# Interface mutations in a nanobody against TsaE

Target, the tRNA threonylcarbamoyladenosine biosynthesis protein TsaE from Bacteroidota (possibly a single domain): MPRQAYICHEESGLLSVAKNILNTCNSVRIFALYGDLGAGKTTLVKDFCKALGVAEPVSSPTFSLINEYAFPGGWVYHFDFYRIKREEEAYDIGVDEYFDSDHYSFIEWPERIPSLLPPEAAEIHLTVLPDDSRRIELIY

Starting nanobody (VHH): EVQLVESGGGLVQAGGSLRLSCAASGSISSKNIMGWYRQAPGKQRVVVASITTSGNTYYSNSVKGRFTISRDNAKNTVYLQMNSLKPEDTAVYYCWLNQPRSPDYWGQGTQVTVSS

In silico complex, binder last:
């Protein structure tokens, strides 16, 4: 299973990491983001969206579980499952239709939907290091 | 359900201009992507230009600088201003609309013929 790791000392470096991941994973559409609260998952999704050409402001979904963003090449679906109590909540919004769409999905808190996560999803693990930098590990 | 109605095609001399229009009706999402594809005889359908509801645009390299896409969100209408037309631009032009959790929608196509 291929792995790559990045160390990012400043938030401005996350855009470069996002671009590198998209280039490395040019056939991957589904990205599962793992990391503790405050690790930088939503910031990295914003940078993925910027790299793809999303022009509107990007924020984490608060109540809807999913935000949908257009760019000229297609759609970005941004999921945040932090608040769900049961996996059926994700099933009820039809996540399988989004995952099968050939558009991008960036999934925060994928551990809340273990049976719905497609096996082809790439994994991104964010860890806060002691010097407050970020380690980003891509597994694809 | 979405319906797309194109207009503005026709025959024009090389170097001339045409403006295509496409009005969308039906269940239109507040966020969507509209655009134009074209299909020349014996070739596959390819993207010409697209535009999001926020105004973000794409142009294929073959039309960049000559064609301008724009939209009127209140009317769900997309426009393609085609300047400096070449015989190579001869094709059927299809209006296209895409929105979340929906199939692509296509117009019936309008013929553009550029004579030399």
């Amino acid at each position: 299973m291929p792995r790559q790791a990045y160390i990012c000392h400043e938030e401005s470096g996350l855009l470069s990491v996002a671009k590198n991941i998209l280039n490395t994973c040019n056939s991957v559409r589904i990205f599962a983001l793992y990391g503790d609260l405050g690790a930088g998952k939503t910031t990295l999704v914003k940078d993925f969206c910027k790299a793809l050409g999303v022009a509107e402001p990007v924020s984490s979904p608060t109540f809807s579980l999913i935000n949908e963003y257009a760019f000229p090449g297609g759609w970005v679906y941004h999921f945040d499952f932090y608040r769900i109590k049961r996996e059926e909540e994700a099933y009820d919004i039809g996540v399988d239709e989004y995952f099968d769409s050939d558009h991008y999905s960036f999934i925060e808190w994928p551990e809340r939907i273990p049976s719905l996560l497609p096996p082809e999803a790439a994994e991104i693990h964010l860890t806060v290091l002691p010097d407050d930098s970020r380690r980003i590990e891509l597994i694809y | 359900e979405v319906q797309l109605v194109e207009s503005g095609g026709g025959l024009v001399q090389a170097g001339g201009s045409l403006r295509l229009s496409c009005a969308a009706s039906g269940s239109i999402s507040s966020k969507n992507i509209m655009g134009w594809y074209r299909q020349a005889p014996g070739k596959q359908r390819v993207v010409v230009a697209s535009i999001t509801t926020s105004g973000n645009t794409y142009y294929s390299n073959s039309v960049k600088g000559r064609f301008t896409i724009s939209r009127d969100n209140a009317k769900n209408t997309v426009y393609l201003q085609m300047n400096s037309l070449k015989p190579e631009d001869t094709a059927v032009y299809y209006c296209w609309l895409n929105q979340p959790r929906s199939p692509d929608y296509w117009g019936q196509g309008t013929q553009v013929t550029v004579s030399s």

The site centred on the target's Phe71–Gly74 loop and the flanking strand residues Ala70 and Trp75. The nanobody's CDR2 lay around target Pro72, CDR1 reached Glu56 and Trp75, and CDR3 extended from Trp75 to the helical residues Glu97 and Tyr98. Numbering is sequential along each chain and follows no antibody scheme.

Nothing was measured: all structures and binding outcomes were computed. Each design was made from the current lead, initially the starting nanobody, and compared with it.

## Design 1: P100I

Pro100 in CDR3 rested against target Glu68 and Trp75. With isoleucine there, predicted binding was weaker. No reliable pose emerged, but proline's ring may have held the loop in a shape suited to Trp75.

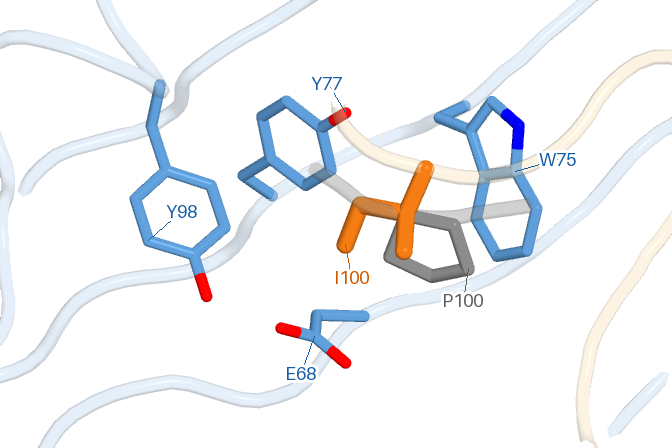
P100I near target Glu68 and Trp75, with the old side chain in gray, the new one in orange and target residues in blue. In every panel, a dashed line is a polar contact in that particular model; the description keeps to bonds found in a majority of the models.

## Design 2: K31N/N98G

Lys31 in CDR1 formed a salt bridge with target Glu56, hydrogen-bonded to the Glu68 backbone and touched Trp75. Asn98 in CDR3 hydrogen-bonded to that tryptophan. The pair was expected to reduce affinity. The complex could not be modelled with confidence; shorter reach at 31 or a looser backbone at 98 could have been responsible.

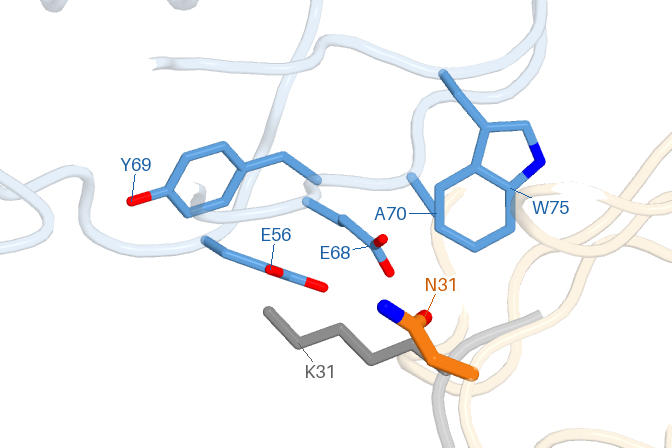
K31N beside target Glu56, Glu68 and Trp75.

## Design 3: S50I/N56L

In CDR2, Ser50 hydrogen-bonded to the backbone of target Pro72, while Asn56 bonded to the Gly53 backbone and touched Ala55 and Pro72. These mutations were predicted to be severely damaging. The pose was uncertain. Aliphatic side chains cannot hydrogen-bond, so they may have covered polar target backbone without satisfying it.

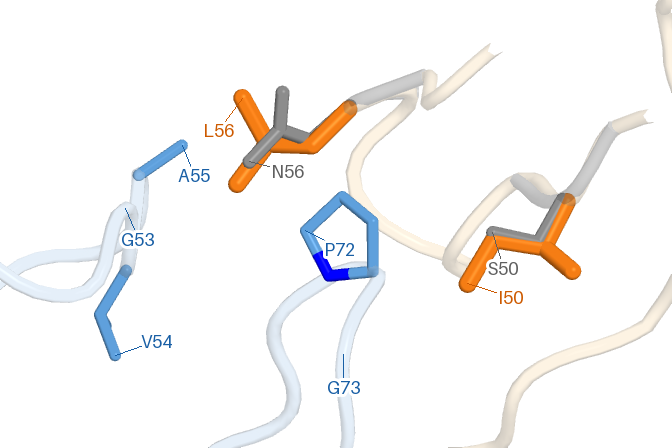
S50I/N56L laid onto the earlier pose, near target Gly53, Ala55 and Pro72.

## Design 4: I33T/S50G

Ile33 in CDR1 sat against target Ala70, Gly74 and Trp75, and binder Ser50 held the Pro72 backbone. Predicted binding became much weaker. No dependable geometry was obtained. Reduced nonpolar surface at 33 and the missing hydroxyl at 50 were both plausible causes.

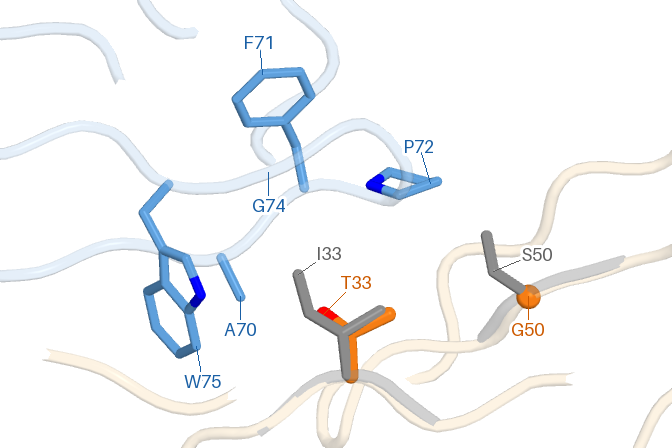
I33T/S50G superimposed on the earlier pose, with target Ala70, Pro72 and Trp75.

## Design 5: I33L/Y58F

Binder Ile33 covered target Ala70, Gly74 and Trp75, while Tyr58 in CDR2 leaned on Pro72. Both mutations were chemically conservative. Together they were expected to reduce affinity sharply, and the nanobody could not be placed reliably. Leucine's different branching may have fitted poorly, or the tyrosine hydroxyl may have mattered in a way the contacts did not reveal.

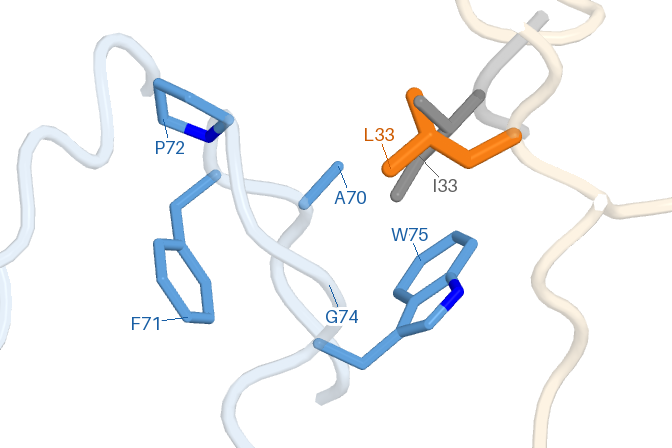
I33L next to target Ala70, Gly74 and Trp75.

## Design 6: T52Y/N98Y

Thr52 in CDR2 nestled against target Ala70, Phe71 and Pro72, and binder Asn98 hydrogen-bonded to Trp75. Tyrosines at both positions were predicted to be highly damaging. There was no trustworthy pose, though either ring might have been too large so close to the target loop.

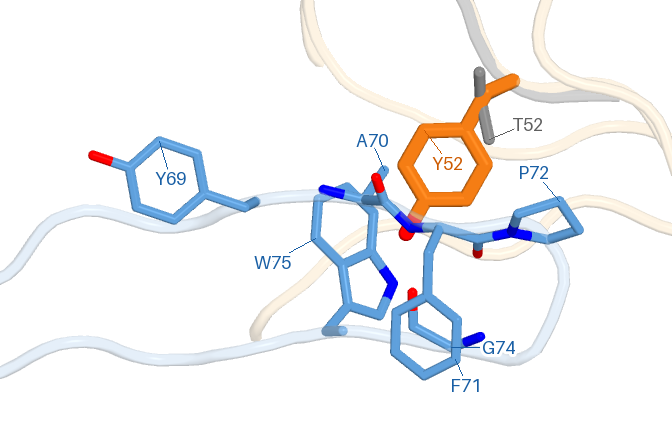
T52Y laid onto the earlier pose, against target Ala70, Phe71 and Pro72.

## Design 7: T52F

Here binder Thr52, the neighbour of target Ala70, Phe71 and Pro72, was changed alone. Predicted binding was far weaker, again without a convincing pose. An aromatic ring at 52 was therefore enough to disrupt the modelled complex, probably through crowding.

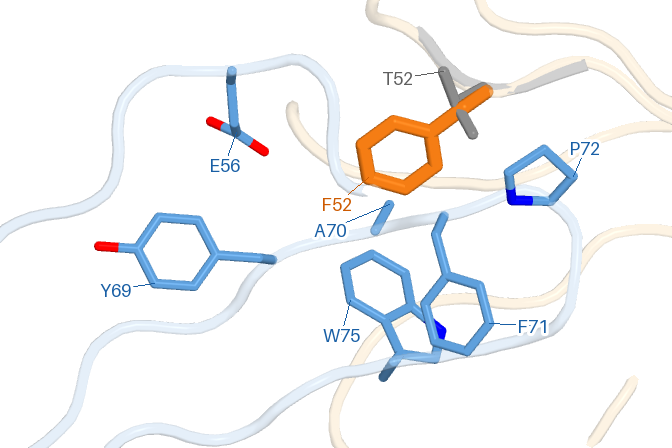
T52F overlaid on the earlier pose, beside target Ala70, Phe71 and Pro72.

## Design 8: K31M/N56V

Binder Lys31 paired with target Glu56 and contacted Glu68 and Trp75; binder Asn56 bonded to the Gly53 backbone. A large loss of affinity was expected from this pair, and its placement remained unresolved. Both mutations removed polar groups. The parallel with design 3 suggested, without isolating it, that position 56 disfavoured aliphatic residues.

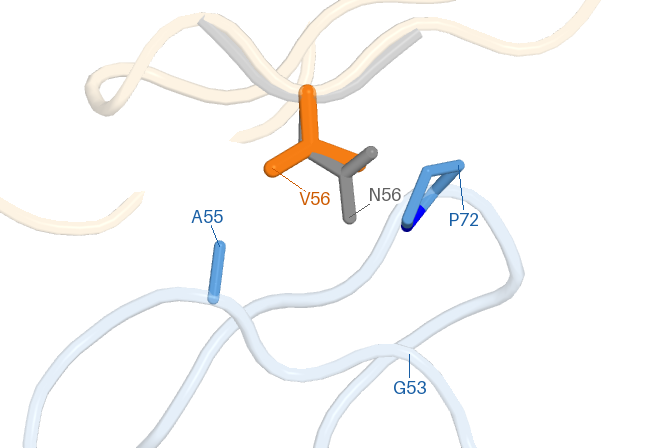
N56V laid onto the earlier pose, near target Gly53, Ala55 and Pro72.

## Design 9: K31R/P103R

Binder Lys31 engaged target Glu56, Glu68 and Trp75, whereas Pro103 in CDR3 had no steady partner. The combination was predicted to be advantageous and became the current lead.

Arg31 kept the Glu68 backbone bond and Trp75 packing but lacked the Glu56 salt bridge, and Arg103 made no lasting contact. Binder Ile33 gained target Pro72, while binder Pro100 lost Glu68. These shifts did not clearly explain the gain, although added positive charge may have suited the acidic site.

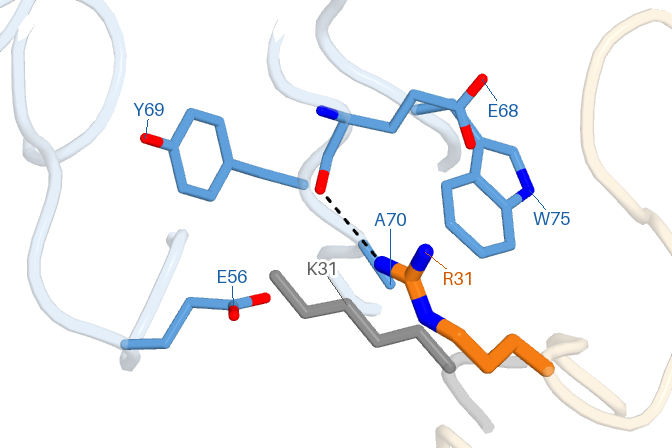
K31R with target Glu56, Glu68 and Trp75.

## Design 10: N98S

In the current lead, binder Asn98 hydrogen-bonded to target Trp75 and His103. Serine was expected to enhance affinity greatly, and it was carried forward with K31R/P103R.

Ser98 bonded to Trp75 through its backbone and retained the His103 bond. Binder Trp96 now settled on target Gly73 and Gly74, and binder Pro100 regained Glu68. Meanwhile, binder Ile33 and Thr52 lost contact with target Pro72, and Thr52 also with Phe71. The smaller polar side chain probably let CDR3 sit closer to the target's glycines while preserving its hydrogen bonds.

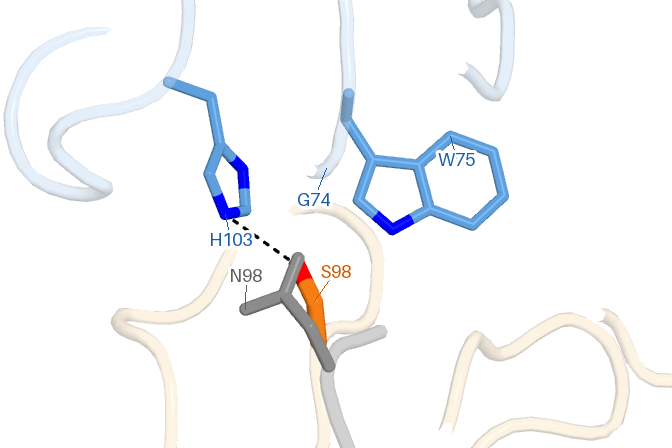
N98S beside target Gly74, Trp75 and His103.

## Design 11: I33V/Q99L

Binder Ile33 lay on target Ala70, Gly74 and Trp75, and Gln99 in CDR3 only grazed Trp75, Tyr77 and His103. Predicted binding was stronger, so both mutations joined the current lead.

Val33 packed against target Phe71, Pro72 and Gly74, while Leu99 remained marginal. Binder Ser50 gained packing on Pro72, and Thr52 recovered Phe71. Binder Arg31 exchanged a salt bridge with target Glu68 for one with Glu56, and Pro100 left Glu68. The shorter valine may have seated the target loop more snugly, though neither mutation was tested alone.

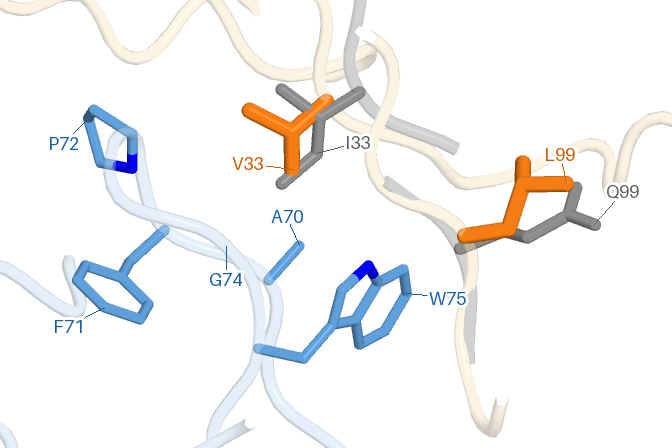
I33V/Q99L with target Phe71, Pro72, Gly74 and Trp75.

## Design 12: S98M/S102N

Binder Ser98 bonded to target Trp75 and His103, and binder Ser102 brushed target Ser101 and His103. The pair was predicted to be very damaging. No credible pose resulted. Methionine's length and lack of a hydroxyl offered a likely reason, but S102N could also have contributed.

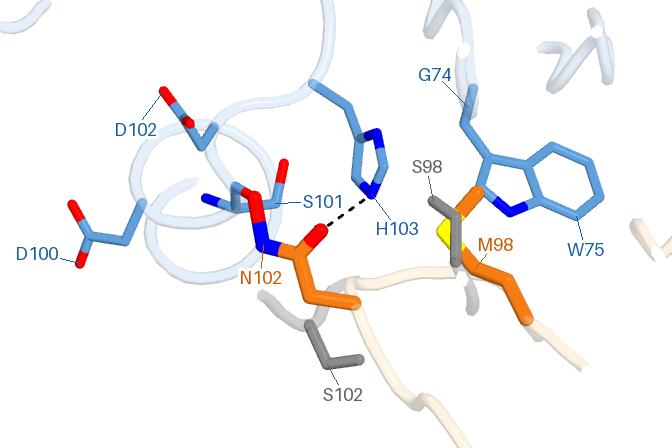
S98M/S102N near target Trp75, Ser101 and His103.

## Design 13: R31G/N56D

Binder Arg31 bridged to target Glu56 and lay against Trp75; binder Asn56 bonded to the Gly53 backbone and touched Pro72. The mutations were predicted to be tolerated, with binding about unchanged, and the current lead was retained.

Gly31 hardly reached Trp75, and Asp56 kept Pro72 but lost the Gly53 bond. Unless opposing effects cancelled, neither the salt bridge nor that hydrogen bond was essential. Their loss alone was thus unlikely to explain designs 2, 3 and 8.

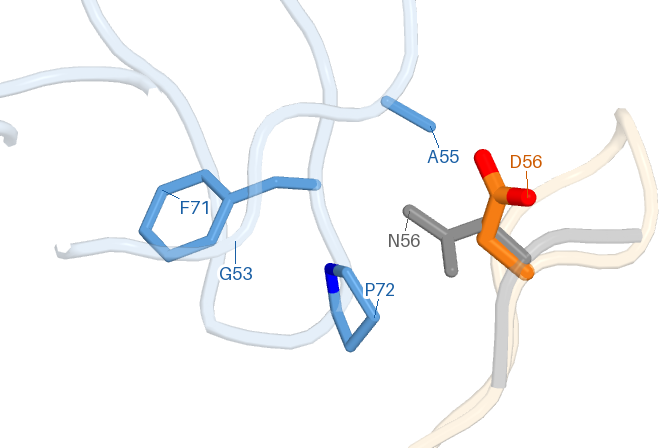
N56D beside target Gly53, Ala55 and Pro72.

## Design 14: W96N/R101W

In CDR3, Trp96 covered target Gly73 and Gly74, while Arg101 touched Tyr98 and bonded through its backbone to Tyr77. Affinity was expected to fall steeply.

Trp101 preserved the arginine's contacts, but Asn96 found no steady partner. Binder Asp104 lost its hydrogen bond to target His103, which the backbone of binder Ser102 engaged instead. Removing the flat indole from the glycines seemed the likelier cause, although the mutations were not separated.

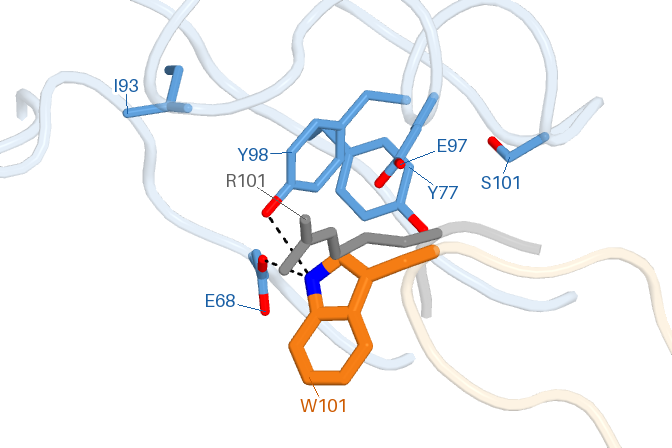
R101W among target Tyr77, Glu97 and Tyr98.

## Design 15: L99H/R101N

Binder Leu99 skimmed target Trp75, Tyr77 and His103, and binder Arg101 contacted Tyr77 and Tyr98. This design had much weaker predicted binding.

His99 grazed only Trp75, and Asn101 retained the arginine's contacts. Binder Arg31 gained a bond to the target Glu68 backbone, while Val33 lost Phe71. Such modest changes did not account for so large a drop. As in design 14, losing positive charge near target Glu97 may have contributed.

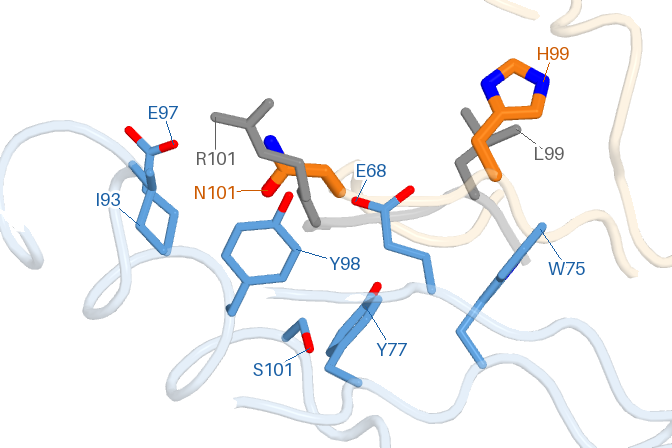
L99H/R101N with target Trp75, Tyr77, Glu97 and Tyr98.

## Design 16: V33L/P100R

Binder Val33 fitted against target Phe71, Pro72 and Gly74, and binder Pro100 against Trp75. Replacing both was expected to reduce affinity substantially.

Arg100 kept Trp75 and added packing and a salt bridge with target Glu68. Leu33 shifted to Ala70, Gly74 and Trp75, while binder Ser50 lost its Pro72 packing and Asn56 its Gly53 bond. Leucine may have displaced the target loop, or CDR3 may have needed proline's rigidity. The new salt bridge did not compensate.

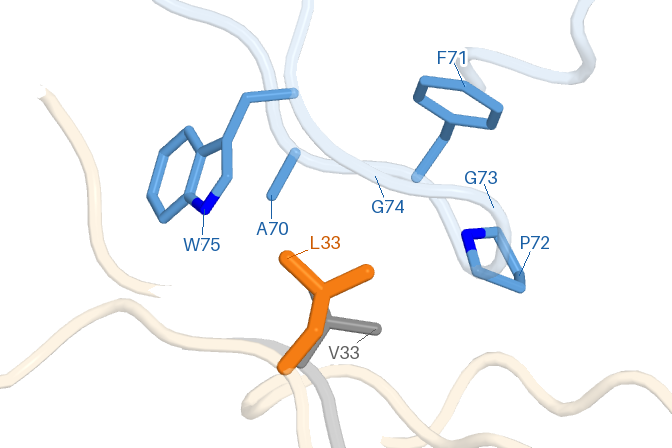
V33L against target Ala70, Pro72, Gly74 and Trp75.

## Design 17: S98N/R103P

Binder Ser98 bonded to target Trp75 and His103, and binder Arg103 lightly touched target Ser101. Both mutations restored starting residues. The reversal was predicted to be strongly damaging.

Asn98 kept the hydrogen bonds and added packing on His103, which the backbone of binder Ser102 also engaged; Pro103 had no stable contact. However, binder Trp96 left the target glycines and Val33 lost Phe71. This mirrored design 10 and supported the idea that serine allowed Trp96 to seat, though R103P may have shared in the loss.

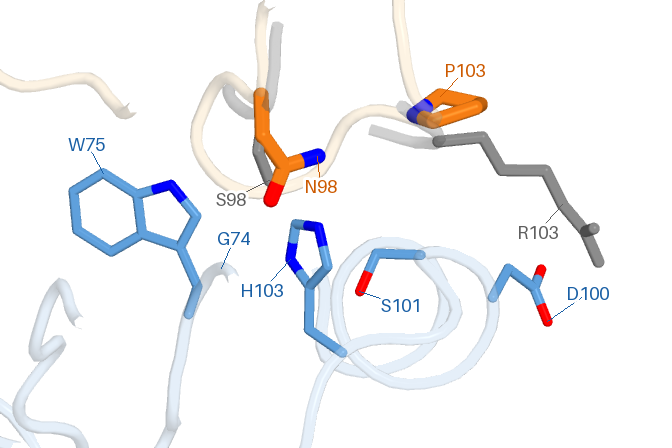
S98N/R103P near target Trp75, Ser101 and His103.

## The final nanobody

Design 11 was the best overall, carrying K31R/I33V/N98S/Q99L/P103R. Its predicted binding was far stronger than that of the start, and its interface was modelled with confidence.

Final sequence: EVQLVESGGGLVQAGGSLRLSCAASGSISSRNVMGWYRQAPGKQRVVVASITTSGNTYYSNSVKGRFTISRDNAKNTVYLQMNSLKPEDTAVYYCWLSLPRSRDYWGQGTQVTVSS

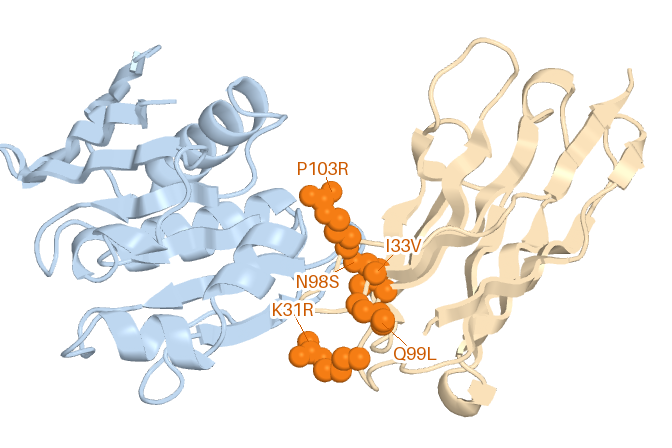
The whole final complex, with the target in pale blue, the binder in pale orange and side chains that differ from the start as orange spheres.

## What the predictions favoured

The predictions favoured a close fit around the target's Ala70–Trp75 segment. On the binder, this meant compact, branched residues at 33 and 52 (Val and Thr), Ser50 bonding to the target Pro72 backbone, and Tyr58 and a polar residue at 56 flanking that proline.

In CDR3, small, polar Ser98 gave the only gain traced to a single mutation. It bonded to target Trp75 and His103 and apparently let the flat ring of Trp96 cover Gly73 and Gly74. The favoured loop also kept Pro100 on target Trp75, Arg101 at Tyr77 and Tyr98, and Asp104 at His103. A salt bridge from binder position 31 appeared dispensable.

The clearest changes to avoid were an aromatic ring at 52 and isoleucine in place of Pro100. Paired mutations also argued, less directly, against leucine at 33, aliphatic residues at 50 and 56, bulk at 98, and removal of Trp96 or Arg101.